# Substitutions in a minibinder against a Microbacterium M23 peptidase domain

The surface this binder covers is built from several strands and the loops beside them, with nonpolar, polar and charged side chains lying close together. It belongs to a peptidase M23 domain-containing protein from Microbacterium, and the sequence used here may be just one domain of that protein.

Target sequence: MTVWGNGLVQRPLVSNGGQFGAPRPGGRTHAGADFIGYNELRAIEPGRVTFAGVLTPAAGVSVAIDLPNKIDGHTVTIVRMHIKENTLKVGAGSQVVAGQLIGMMGASGNAQGACDHVEIRFFRNGQLIRTVDPVTWIGNRIGGGPQPAMLGSQQRVSKAFVNGRAAPTRQAAIRGSLAAGVTGTFNAFTHGESVEGNNVWFRGHFTGLWFWSGAFTSTSTQGLIRI

Starting binder, 84 residues: GIRDFIDLFEAYAAGELTVDEFLNRYLYIMIHKSKAGEFSPRREAAITAGYMVVAQYLDDNPDAVLPSEESKRAVRRYAEIAKE

Predicted complex (target, then binder):
Amino acid sequence: MTVWGNGLVQRPLVSNGGQFGAPRPGGRTHAGADFIGYNELRAIEPGRVTFAGVLTPAAGVSVAIDLPNKIDGHTVTIVRMHIKENTLKVGAGSQVVAGQLIGMMGASGNAQGACDHVEIRFFRNGQLIRTVDPVTWIGNRIGGGPQPAMLGSQQRVSKAFVNGRAAPTRQAAIRGSLAAGVTGTFNAFTHGESVEGNNVWFRGHFTGLWFWSGAFTSTSTQGLIRI
Amino acid sequence: GIRDFIDLFEAYAAGELTVDEFLNRYLYIMIHKSKAGEFSPRREAAITAGYMVVAQYLDDNPDAVLPSEESKRAVRRYAEIAKE
């Protein structure tokens, strides 16, 4: 079960300039998203609290929660920062369920205004591999449908049922699907198994799964990077 | 634990890490390898100060990739304090 940081299935507002990827000093970009408009911070997914306290002077009071299962070999950690001092309801070692109260929205650390700063961090072998847009990542997991197209991604409409596979071949494990008439969001293509003379496979932006392009109304790779 | 921070600080001081690698690994250790109340006040101050030196260096030099000699010396000093 996945909920937004306010414990609801409806996405809260993101502050102006608080979007993932928004510019920050030194040519850096915002590593999370700043959600606003609520006071109670609630666990987004079930997991184990690995940290609760002052993370750094800049981050302020923070909670880090590991998801119970790895995703593509990565430990996934959801971090909440700037929590109001002395409002934590969980500690390191706690198990939480989605929607469980973890603390109150604040501006601790270097935040210029109260927000729920959310980061989705992927770790492998003790190393941060990437952060991802919490709006997109959480939204996809709630099942509220595809997010709007993002920079570097393209939409295609399925014309037939199509499996989402772990690799661009029909021999790879099926791990998702799209019904006919569904809009998918894709961020790359590759040349995989040739099916009916067509070797172009689209990579799902949200899932990382491979979908044979022949099942779509357009097989065009325009706007998609080749990987 | 305290050994993880000391090893990280020494790697930075030896020039083996970029500024961003140091900062990201510091957060990993805090999140996954630290417990509340684990450190003496002296050790806690030392590991926090080491972080702050590097964070301030990056704030002052937004394009920095590699440690400055000054930041390496400071971080080494805090590693020594944390060892005691």

All structures and effects on binding described here are computed predictions, not measurements.

At the start, the binder's second helix lies across target residues including Phe51, Leu55, Ala64 and Phe123. Its third helix meets target Thr56 and Pro57, and both helices and a loop reach target Arg28. Each variant is made from the best design so far and compared with it.

## Tyr51Gln

Introduce Tyr51Gln and what you get is a large improvement in predicted binding. On the binder's third helix, Tyr51 rests against target Thr56 and Pro57, whereas glutamine touches only Thr56. Elsewhere, binder His32 loses its contact with target Thr50 and its hydrogen bond to target Asp66.

A slimmer, flexible polar side chain may fit this target loop more comfortably than a rigid ring, although the lost contacts do not themselves explain the gain. Gln51 is carried forward.

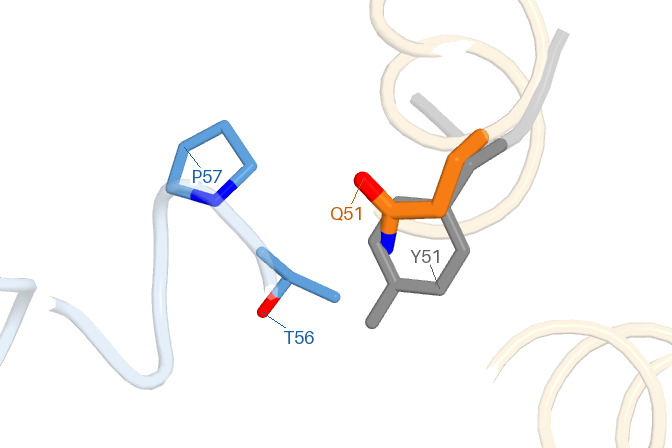
Tyr51Gln, with the old side chain in gray, the new one in orange, and target Thr56 and Pro57 in blue. These views use one predicted model apiece and draw its polar contacts as dashes; a bond that most other predictions lack is treated as absent in the text.

## Asp20Ile/Ala64Tyr

Against this target, the Asp20Ile/Ala64Tyr variant is predicted to be a far worse binder than the best design so far. Binder Asp20, on the second helix, forms a salt bridge with target Arg28, and the binder's loop residue Ala64 makes a backbone hydrogen bond to the same arginine. Neither replacement holds a steady contact, and the binder sits differently on the target.

Isoleucine cannot pair with a charge, and tyrosine needs much more room than alanine, so either could loosen the hold on the arginine. Both are dropped.

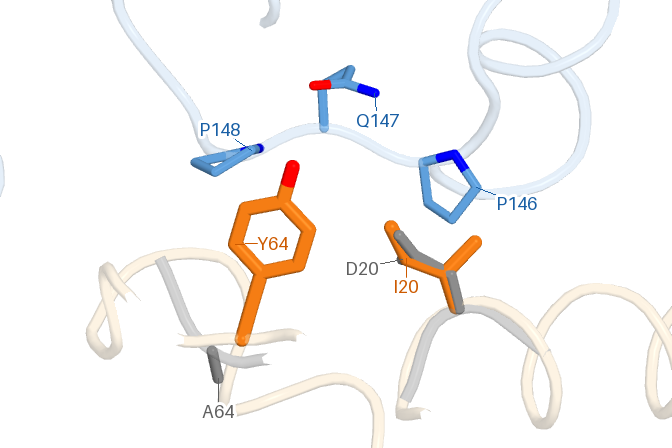
Asp20Ile/Ala64Tyr, with the old binder laid onto the new pose and target Pro146, Gln147 and Pro148 drawn.

## Gln51Tyr/Leu58Ala

Flagging Gln51Tyr/Leu58Ala: as modelled, probably far looser than the best design so far. The restored tyrosine touches target Thr56, as glutamine does. Further along the third helix, Leu58 lies against target Arg28, which alanine hardly reaches. Binder Pro62 shifts from target Pro25 to Gly26 and loses its backbone hydrogen bond to Arg28, while binder Tyr26 leaves target Thr56.

Undoing the earlier gain could account for a large drop by itself, so the cost of alanine is unclear. Gln51 and Leu58 stay.

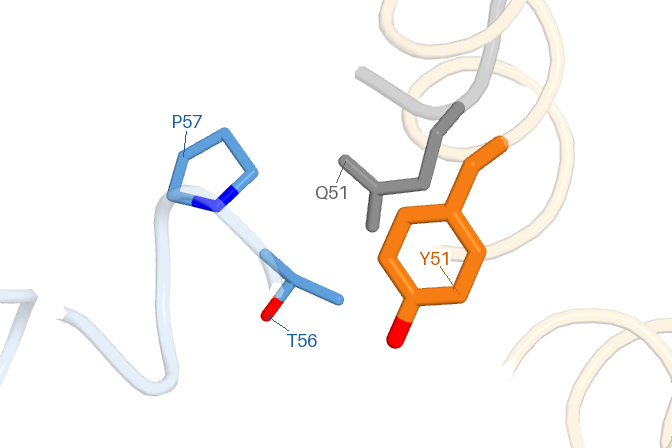
Gln51Tyr beside target Thr56 and Pro57.

## Leu27Met/Met30Arg

Introduce Leu27Met/Met30Arg and the result is a decline in predicted binding. Both positions lie on the binder's second helix. Methionine at 27 preserves leucine's contact with target Leu55. Met30 touches target Phe51 and Leu55, but arginine retains only Leu55.

Methionine is well suited to lying against an aromatic ring, so placing a charge at this nonpolar patch is a plausible cause, though neither substitution is tested alone. The pair is set aside.

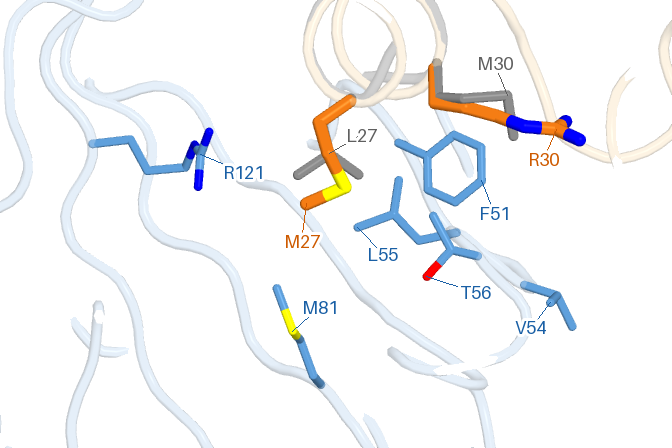
Leu27Met/Met30Arg among target residues including Phe51, Leu55, Met81 and Arg121.

## Met30Glu/His32Gln

For this target, Met30Glu/His32Gln is computed to be a much worse binder than the best design so far. Beforehand, binder Met30 covers target Phe51 and Leu55, and binder His32 leans on target Phe123. The variant cannot be placed reliably, so its contacts are unknown.

Burying a carboxylate against nonpolar groups is generally costly, and glutamine lacks histidine's ring. Either may contribute, and neither is kept.

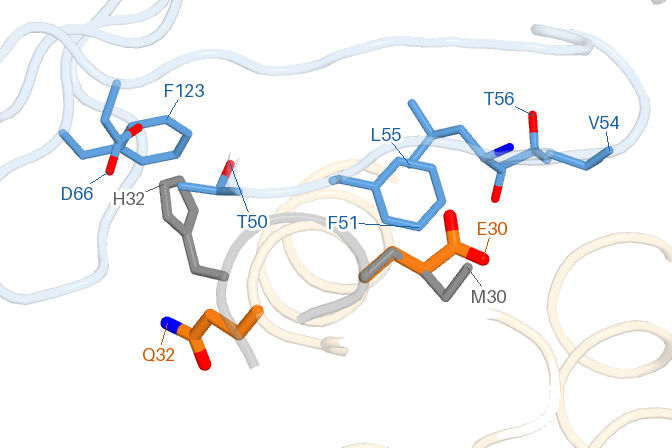
Met30Glu/His32Gln laid onto the earlier design's pose, near target residues including Phe51, Leu55 and Phe123.

## Leu27Ser/Pro62Thr

Flagging Leu27Ser/Pro62Thr: probably looser than the best design so far, according to the prediction. Serine trades leucine's contact with target Leu55 for a hydrogen bond to target Arg121. In the binder's loop, threonine keeps proline's contact with target Pro25 and its backbone hydrogen bond to Arg28. Binder Ile31 gains target Phe51 but loses its backbone hydrogen bond to Thr50, and binder His32 regains its bond to target Asp66.

The new hydrogen bonds may not repay the lost nonpolar contact, or the loop may miss proline's stiffness. The pair is discarded.

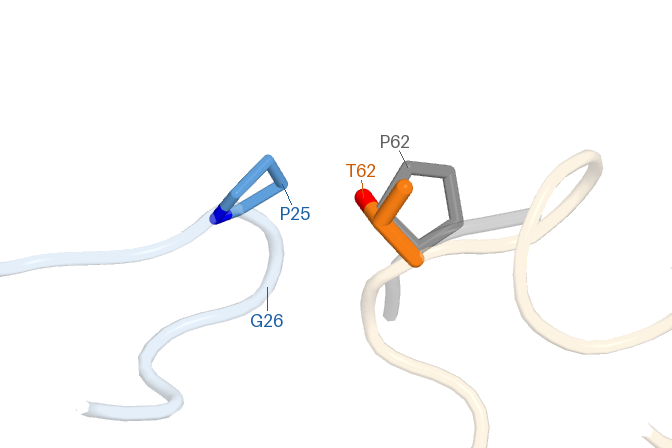
Pro62Thr beside target Pro25 and Gly26.

## Leu27Glu/Ala36Pro

Introduce Leu27Glu/Ala36Pro and you get an improvement in computed binding. Glutamate keeps leucine's contact with target Leu55 and adds a salt bridge to target Arg121. In a binder loop, Pro36 reaches target Ala92, where alanine has no lasting contact. Binder Ile31 again gains target Phe51 and loses its backbone hydrogen bond to Thr50.

Glutamate seems to suit a mixed site: its methylene groups can lie against the leucine while its charged tip meets the arginine. Proline may help too, so the credit cannot be divided. Both are carried forward.

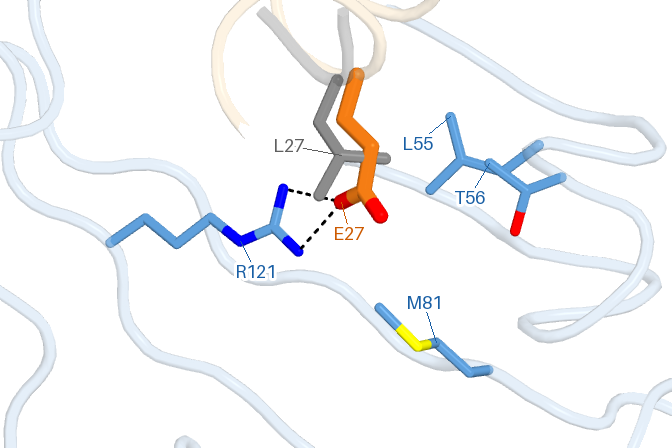
Leu27Glu with target Leu55, Thr56, Met81 and Arg121.

## Phe39Tyr/Arg76Gln

Against the target, the Phe39Tyr/Arg76Gln variant is predicted to be a better binder than the best design so far. Binder position 39 is in a loop and 76 is on the fourth helix, and neither touches the target consistently before or after.

The substitutions add a hydroxyl and remove a positive charge. An indirect effect on the binder's fold or net charge is possible, but the contacts offer no explanation. Both are carried forward.

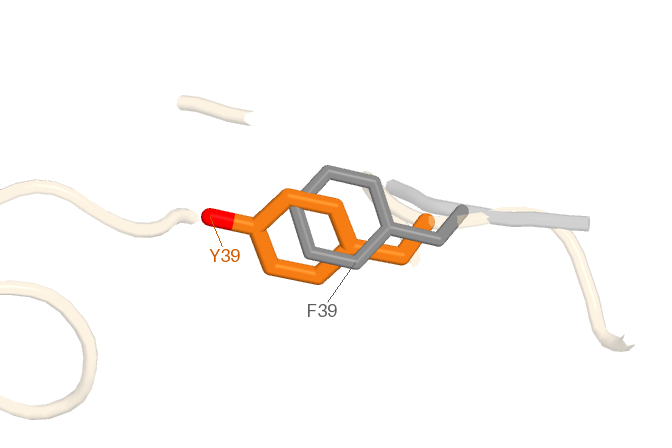
Phe39Tyr, with no target residue close enough to draw.

## Tyr26Phe/Ile31Val

Flagging Tyr26Phe/Ile31Val: expected to be looser than the best design so far. On the binder's second helix, either ring at 26 rests on target Thr56. Ile31 fits against target Phe51, Leu55 and Ala64, while valine, one carbon smaller, no longer reaches Leu55. Binder Glu27 picks up a contact with target Thr56.

Poorer filling of the nonpolar patch is a reasonable inference, although the missing tyrosine hydroxyl could also matter. Tyr26 and Ile31 stay.

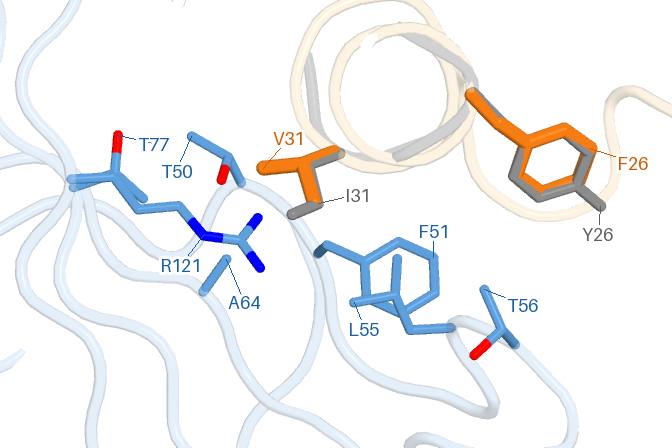
Tyr26Phe/Ile31Val among target residues including Phe51, Leu55, Thr56 and Ala64.

## Glu16Arg

Introduce Glu16Arg and what you get is essentially no shift in predicted binding. Neither side chain at this binder loop position makes steady contact with the target, which probably explains why even a charge reversal is tolerated. The design keeps Glu16.

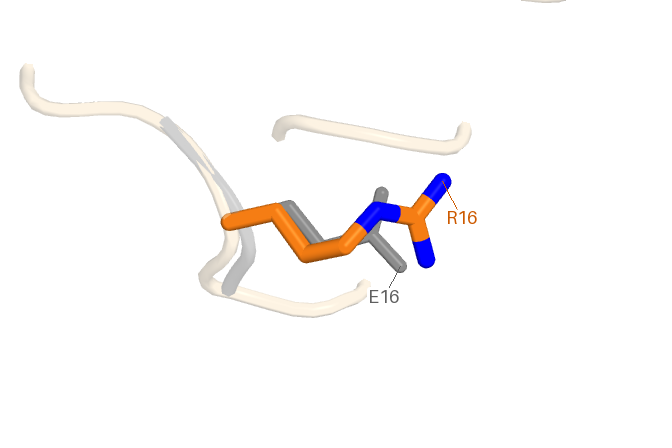
Glu16Arg, with no target residue near enough to appear.

## Glu27Phe

For this target, the Glu27Phe variant is modelled as a worse binder than the best design so far. Phenylalanine touches target Leu55, Met81 and Arg121, but cannot form glutamate's salt bridge. Binder Ile31 recovers its backbone hydrogen bond to target Thr50, and binder His32 its hydrogen bond to target Asp66.

This single substitution isolates position 27. It suggests that pairing with the arginine's charge is worth more than the broader contact of a ring, even with hydrogen bonds gained nearby. Glu27 stays.

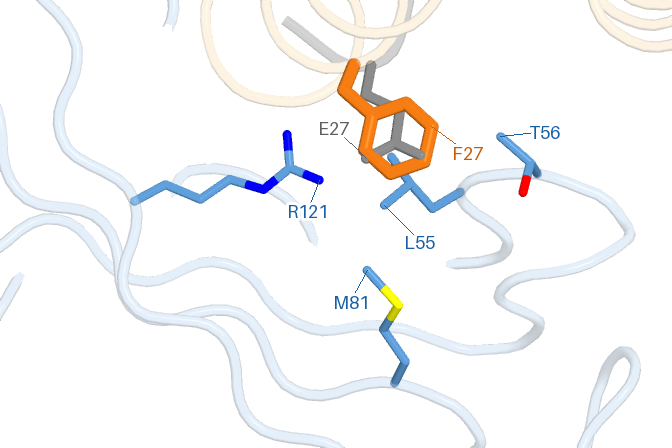
Glu27Phe with target Leu55, Thr56, Met81 and Arg121.

## Ile31Thr/Leu58Val

Flagging Ile31Thr/Leu58Val: as computed, probably much looser than the best design so far. Binder Ile31 normally sits on target Phe51, Leu55 and Ala64, and binder Leu58 on target Arg28. No dependable arrangement of the complex emerges for the variant.

Threonine would bring a hydroxyl to a nonpolar patch, while valine is shorter than leucine and less favorable in a helix. Their effects cannot be separated, and both are dropped.

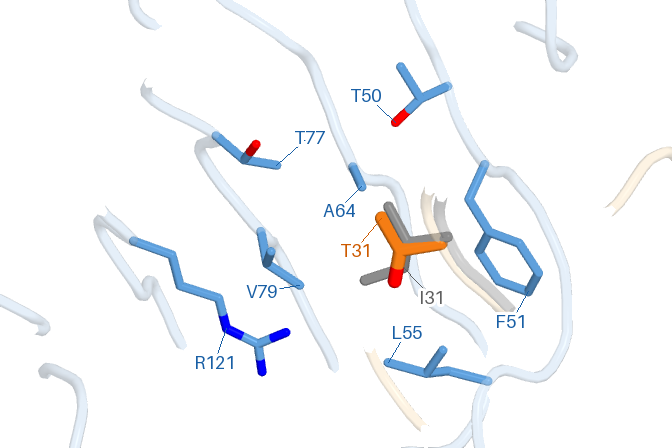
Ile31Thr laid onto the earlier design's pose, near target residues including Phe51, Leu55 and Ala64.

## Leu58Phe

Introduce Leu58Phe and predicted binding declines. Both side chains reach from the binder's third helix to target Arg28, so no lost contact accounts for the result. Aromatic rings often stack well on arginine, but here leucine's smaller shape may simply fit better. Leu58 is retained.

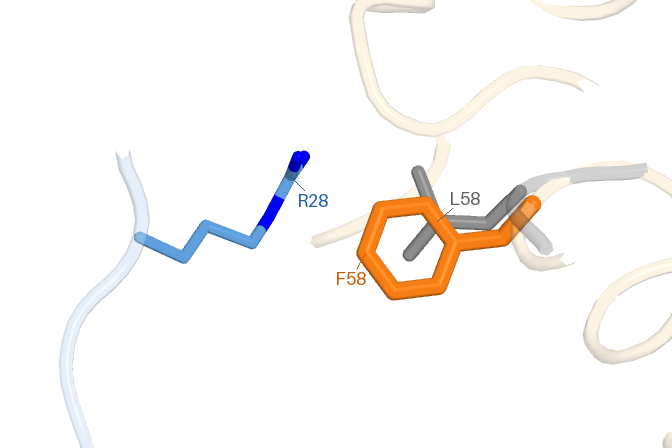
Leu58Phe beside target Arg28.

## Tyr28Asn/Ile31Leu

Against this target, Tyr28Asn/Ile31Leu is expected to be a far worse binder than the best design so far. Binder Tyr28, on the second helix, lies against target Phe123 and Gly126, while Ile31 occupies the target's Phe51, Leu55 and Ala64 patch. The variant's placement is too uncertain to assign contacts.

Asparagine cannot supply tyrosine's broad aromatic face, and leucine branches differently from isoleucine, so neighboring parts of the interface may weaken together. Neither is kept.

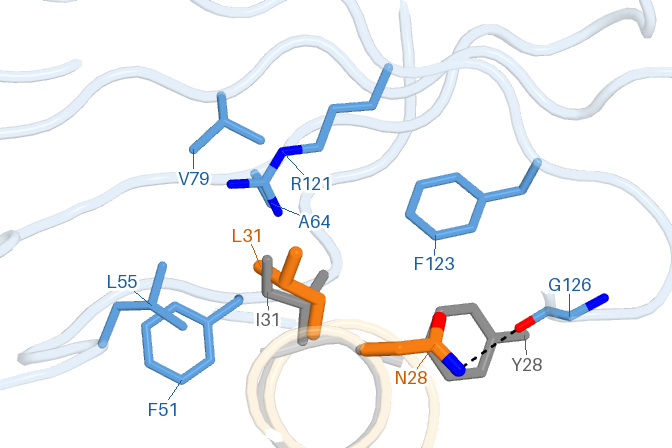
Tyr28Asn/Ile31Leu with target residues including Phe51, Leu55, Phe123 and Gly126.

## Glu27Asn/Thr48Ile

Flagging Glu27Asn/Thr48Ile: predicted to be far looser than the best design so far. Before the change, binder Glu27 engages target Leu55 and Arg121, and Thr48, on the binder's third helix, touches target Pro57. Afterwards there is no trustworthy model of the complex.

Asparagine is shorter than glutamate and uncharged, so it cannot keep the salt bridge. Isoleucine might also crowd the target's proline. The pair is set aside.

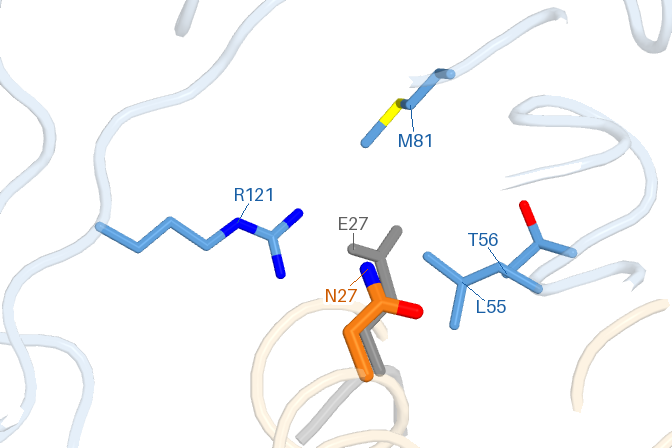
Glu27Asn with target Leu55, Thr56, Met81 and Arg121.

## Ile31Ser

Introduce Ile31Ser and you get a steep decline in predicted binding. Isoleucine contacts target Phe51, Leu55 and Ala64, whereas the serine variant has no reliable placement on the target.

Small, polar serine would presumably leave that hydrophobic patch unfilled. Here one substitution is enough for a large loss, which hints that threonine at this position contributes to the earlier Ile31Thr/Leu58Val result. Ile31 stays.

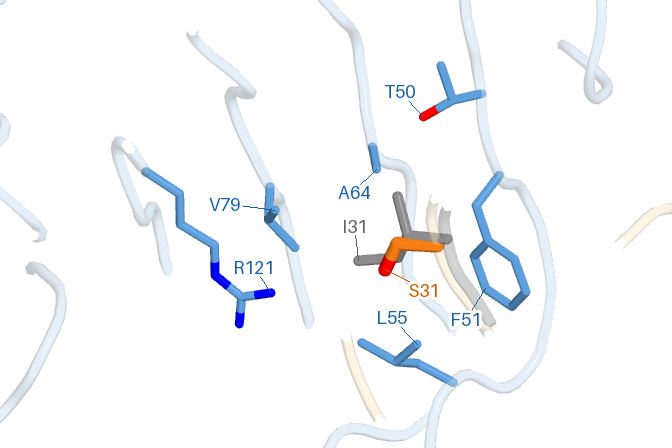
Ile31Ser laid onto the earlier design's pose, near target residues including Phe51, Leu55 and Ala64.

## Ile31Leu

For this target, the Ile31Leu variant is computed to be a worse binder than the best design so far. Leucine keeps isoleucine's contacts with target Phe51, Leu55 and Ala64 and adds a backbone hydrogen bond to Thr50, so the contacts leave the decline unexplained.

The two side chains are isomers, which points to a preference for isoleucine's shape. The loss is smaller than with Tyr28Asn/Ile31Leu, implying that replacing binder Tyr28 carries its own cost in that pair. Isoleucine is retained.

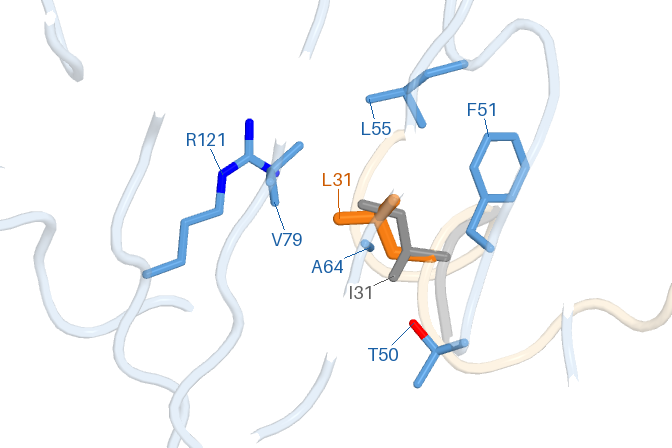
Ile31Leu among target residues including Thr50, Phe51, Leu55 and Ala64.

## Asp20Pro/Met52Ile

Flagging Asp20Pro/Met52Ile: as modelled, probably looser than the best design so far. On the binder's third helix, isoleucine preserves methionine's contact with target Pro57. Proline at 20 gives up the salt bridge to target Arg28 and finds no steady partner, and binder Ala64 loses its backbone hydrogen bond to that arginine.

Proline can also disturb a helix. A weaker hold on the arginine would fit both variants that remove Asp20, though each includes a second substitution. The pair is not kept.

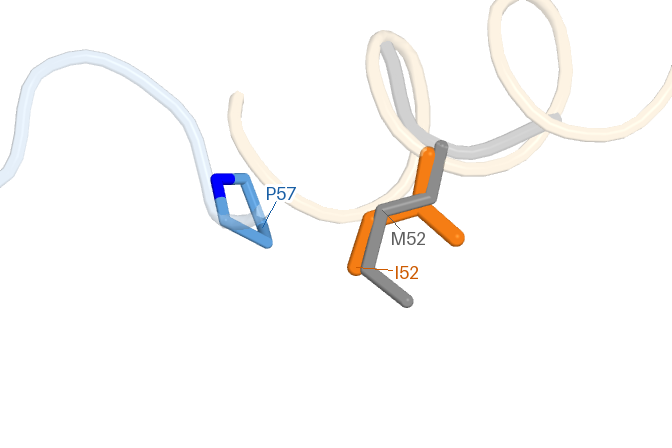
Met52Ile beside target Pro57.

## The resulting design

The best design overall carries Leu27Glu/Ala36Pro/Phe39Tyr/Tyr51Gln/Arg76Gln. It is predicted to bind far better than the start, and its interface is modelled with confidence.

Final sequence: GIRDFIDLFEAYAAGELTVDEFLNRYEYIMIHKSKPGEYSPRREAAITAGQMVVAQYLDDNPDAVLPSEESKRAVQRYAEIAKE

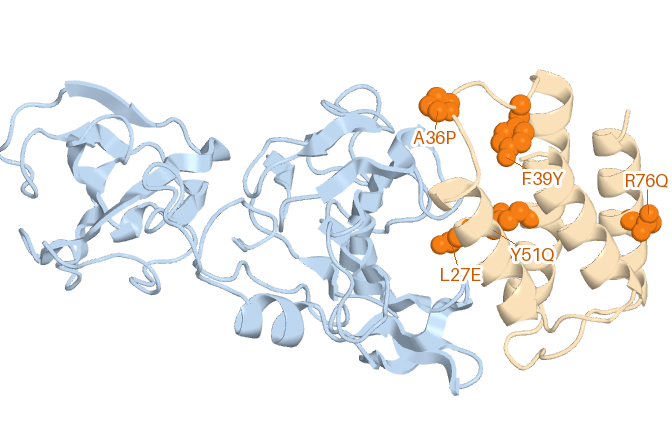
The whole final complex, with the target in pale blue, the binder in pale orange, and side chains that differ from the start as orange spheres.

## What this target wants from a binder

The predictions favor a second helix that fits closely over the target's nonpolar patch. Binder Ile31 covers target Phe51, Leu55 and Ala64, with binder Met30 alongside and the ring of binder Tyr28 on target Phe123. At binder position 27 they favor glutamate, which touches target Leu55 while pairing with Arg121.

On the third helix, they strongly favor glutamine over tyrosine at 51, facing target Thr56, and they prefer leucine to phenylalanine at 58, facing target Arg28. The favored designs also hold that arginine through an acidic side chain at binder position 20 and backbone hydrogen bonds from binder Pro62 and Ala64. Binder Pro36, Tyr39 and Gln76 come from favorable pairs, so their individual worth is unknown.

The predictions argue against a small polar residue, or even leucine, at binder position 31, and against giving up the negative charge at 27. With less certainty, because the evidence comes from paired substitutions, they also discourage a charge at 30, loss of the ring at 28 and loss of the aspartate at 20.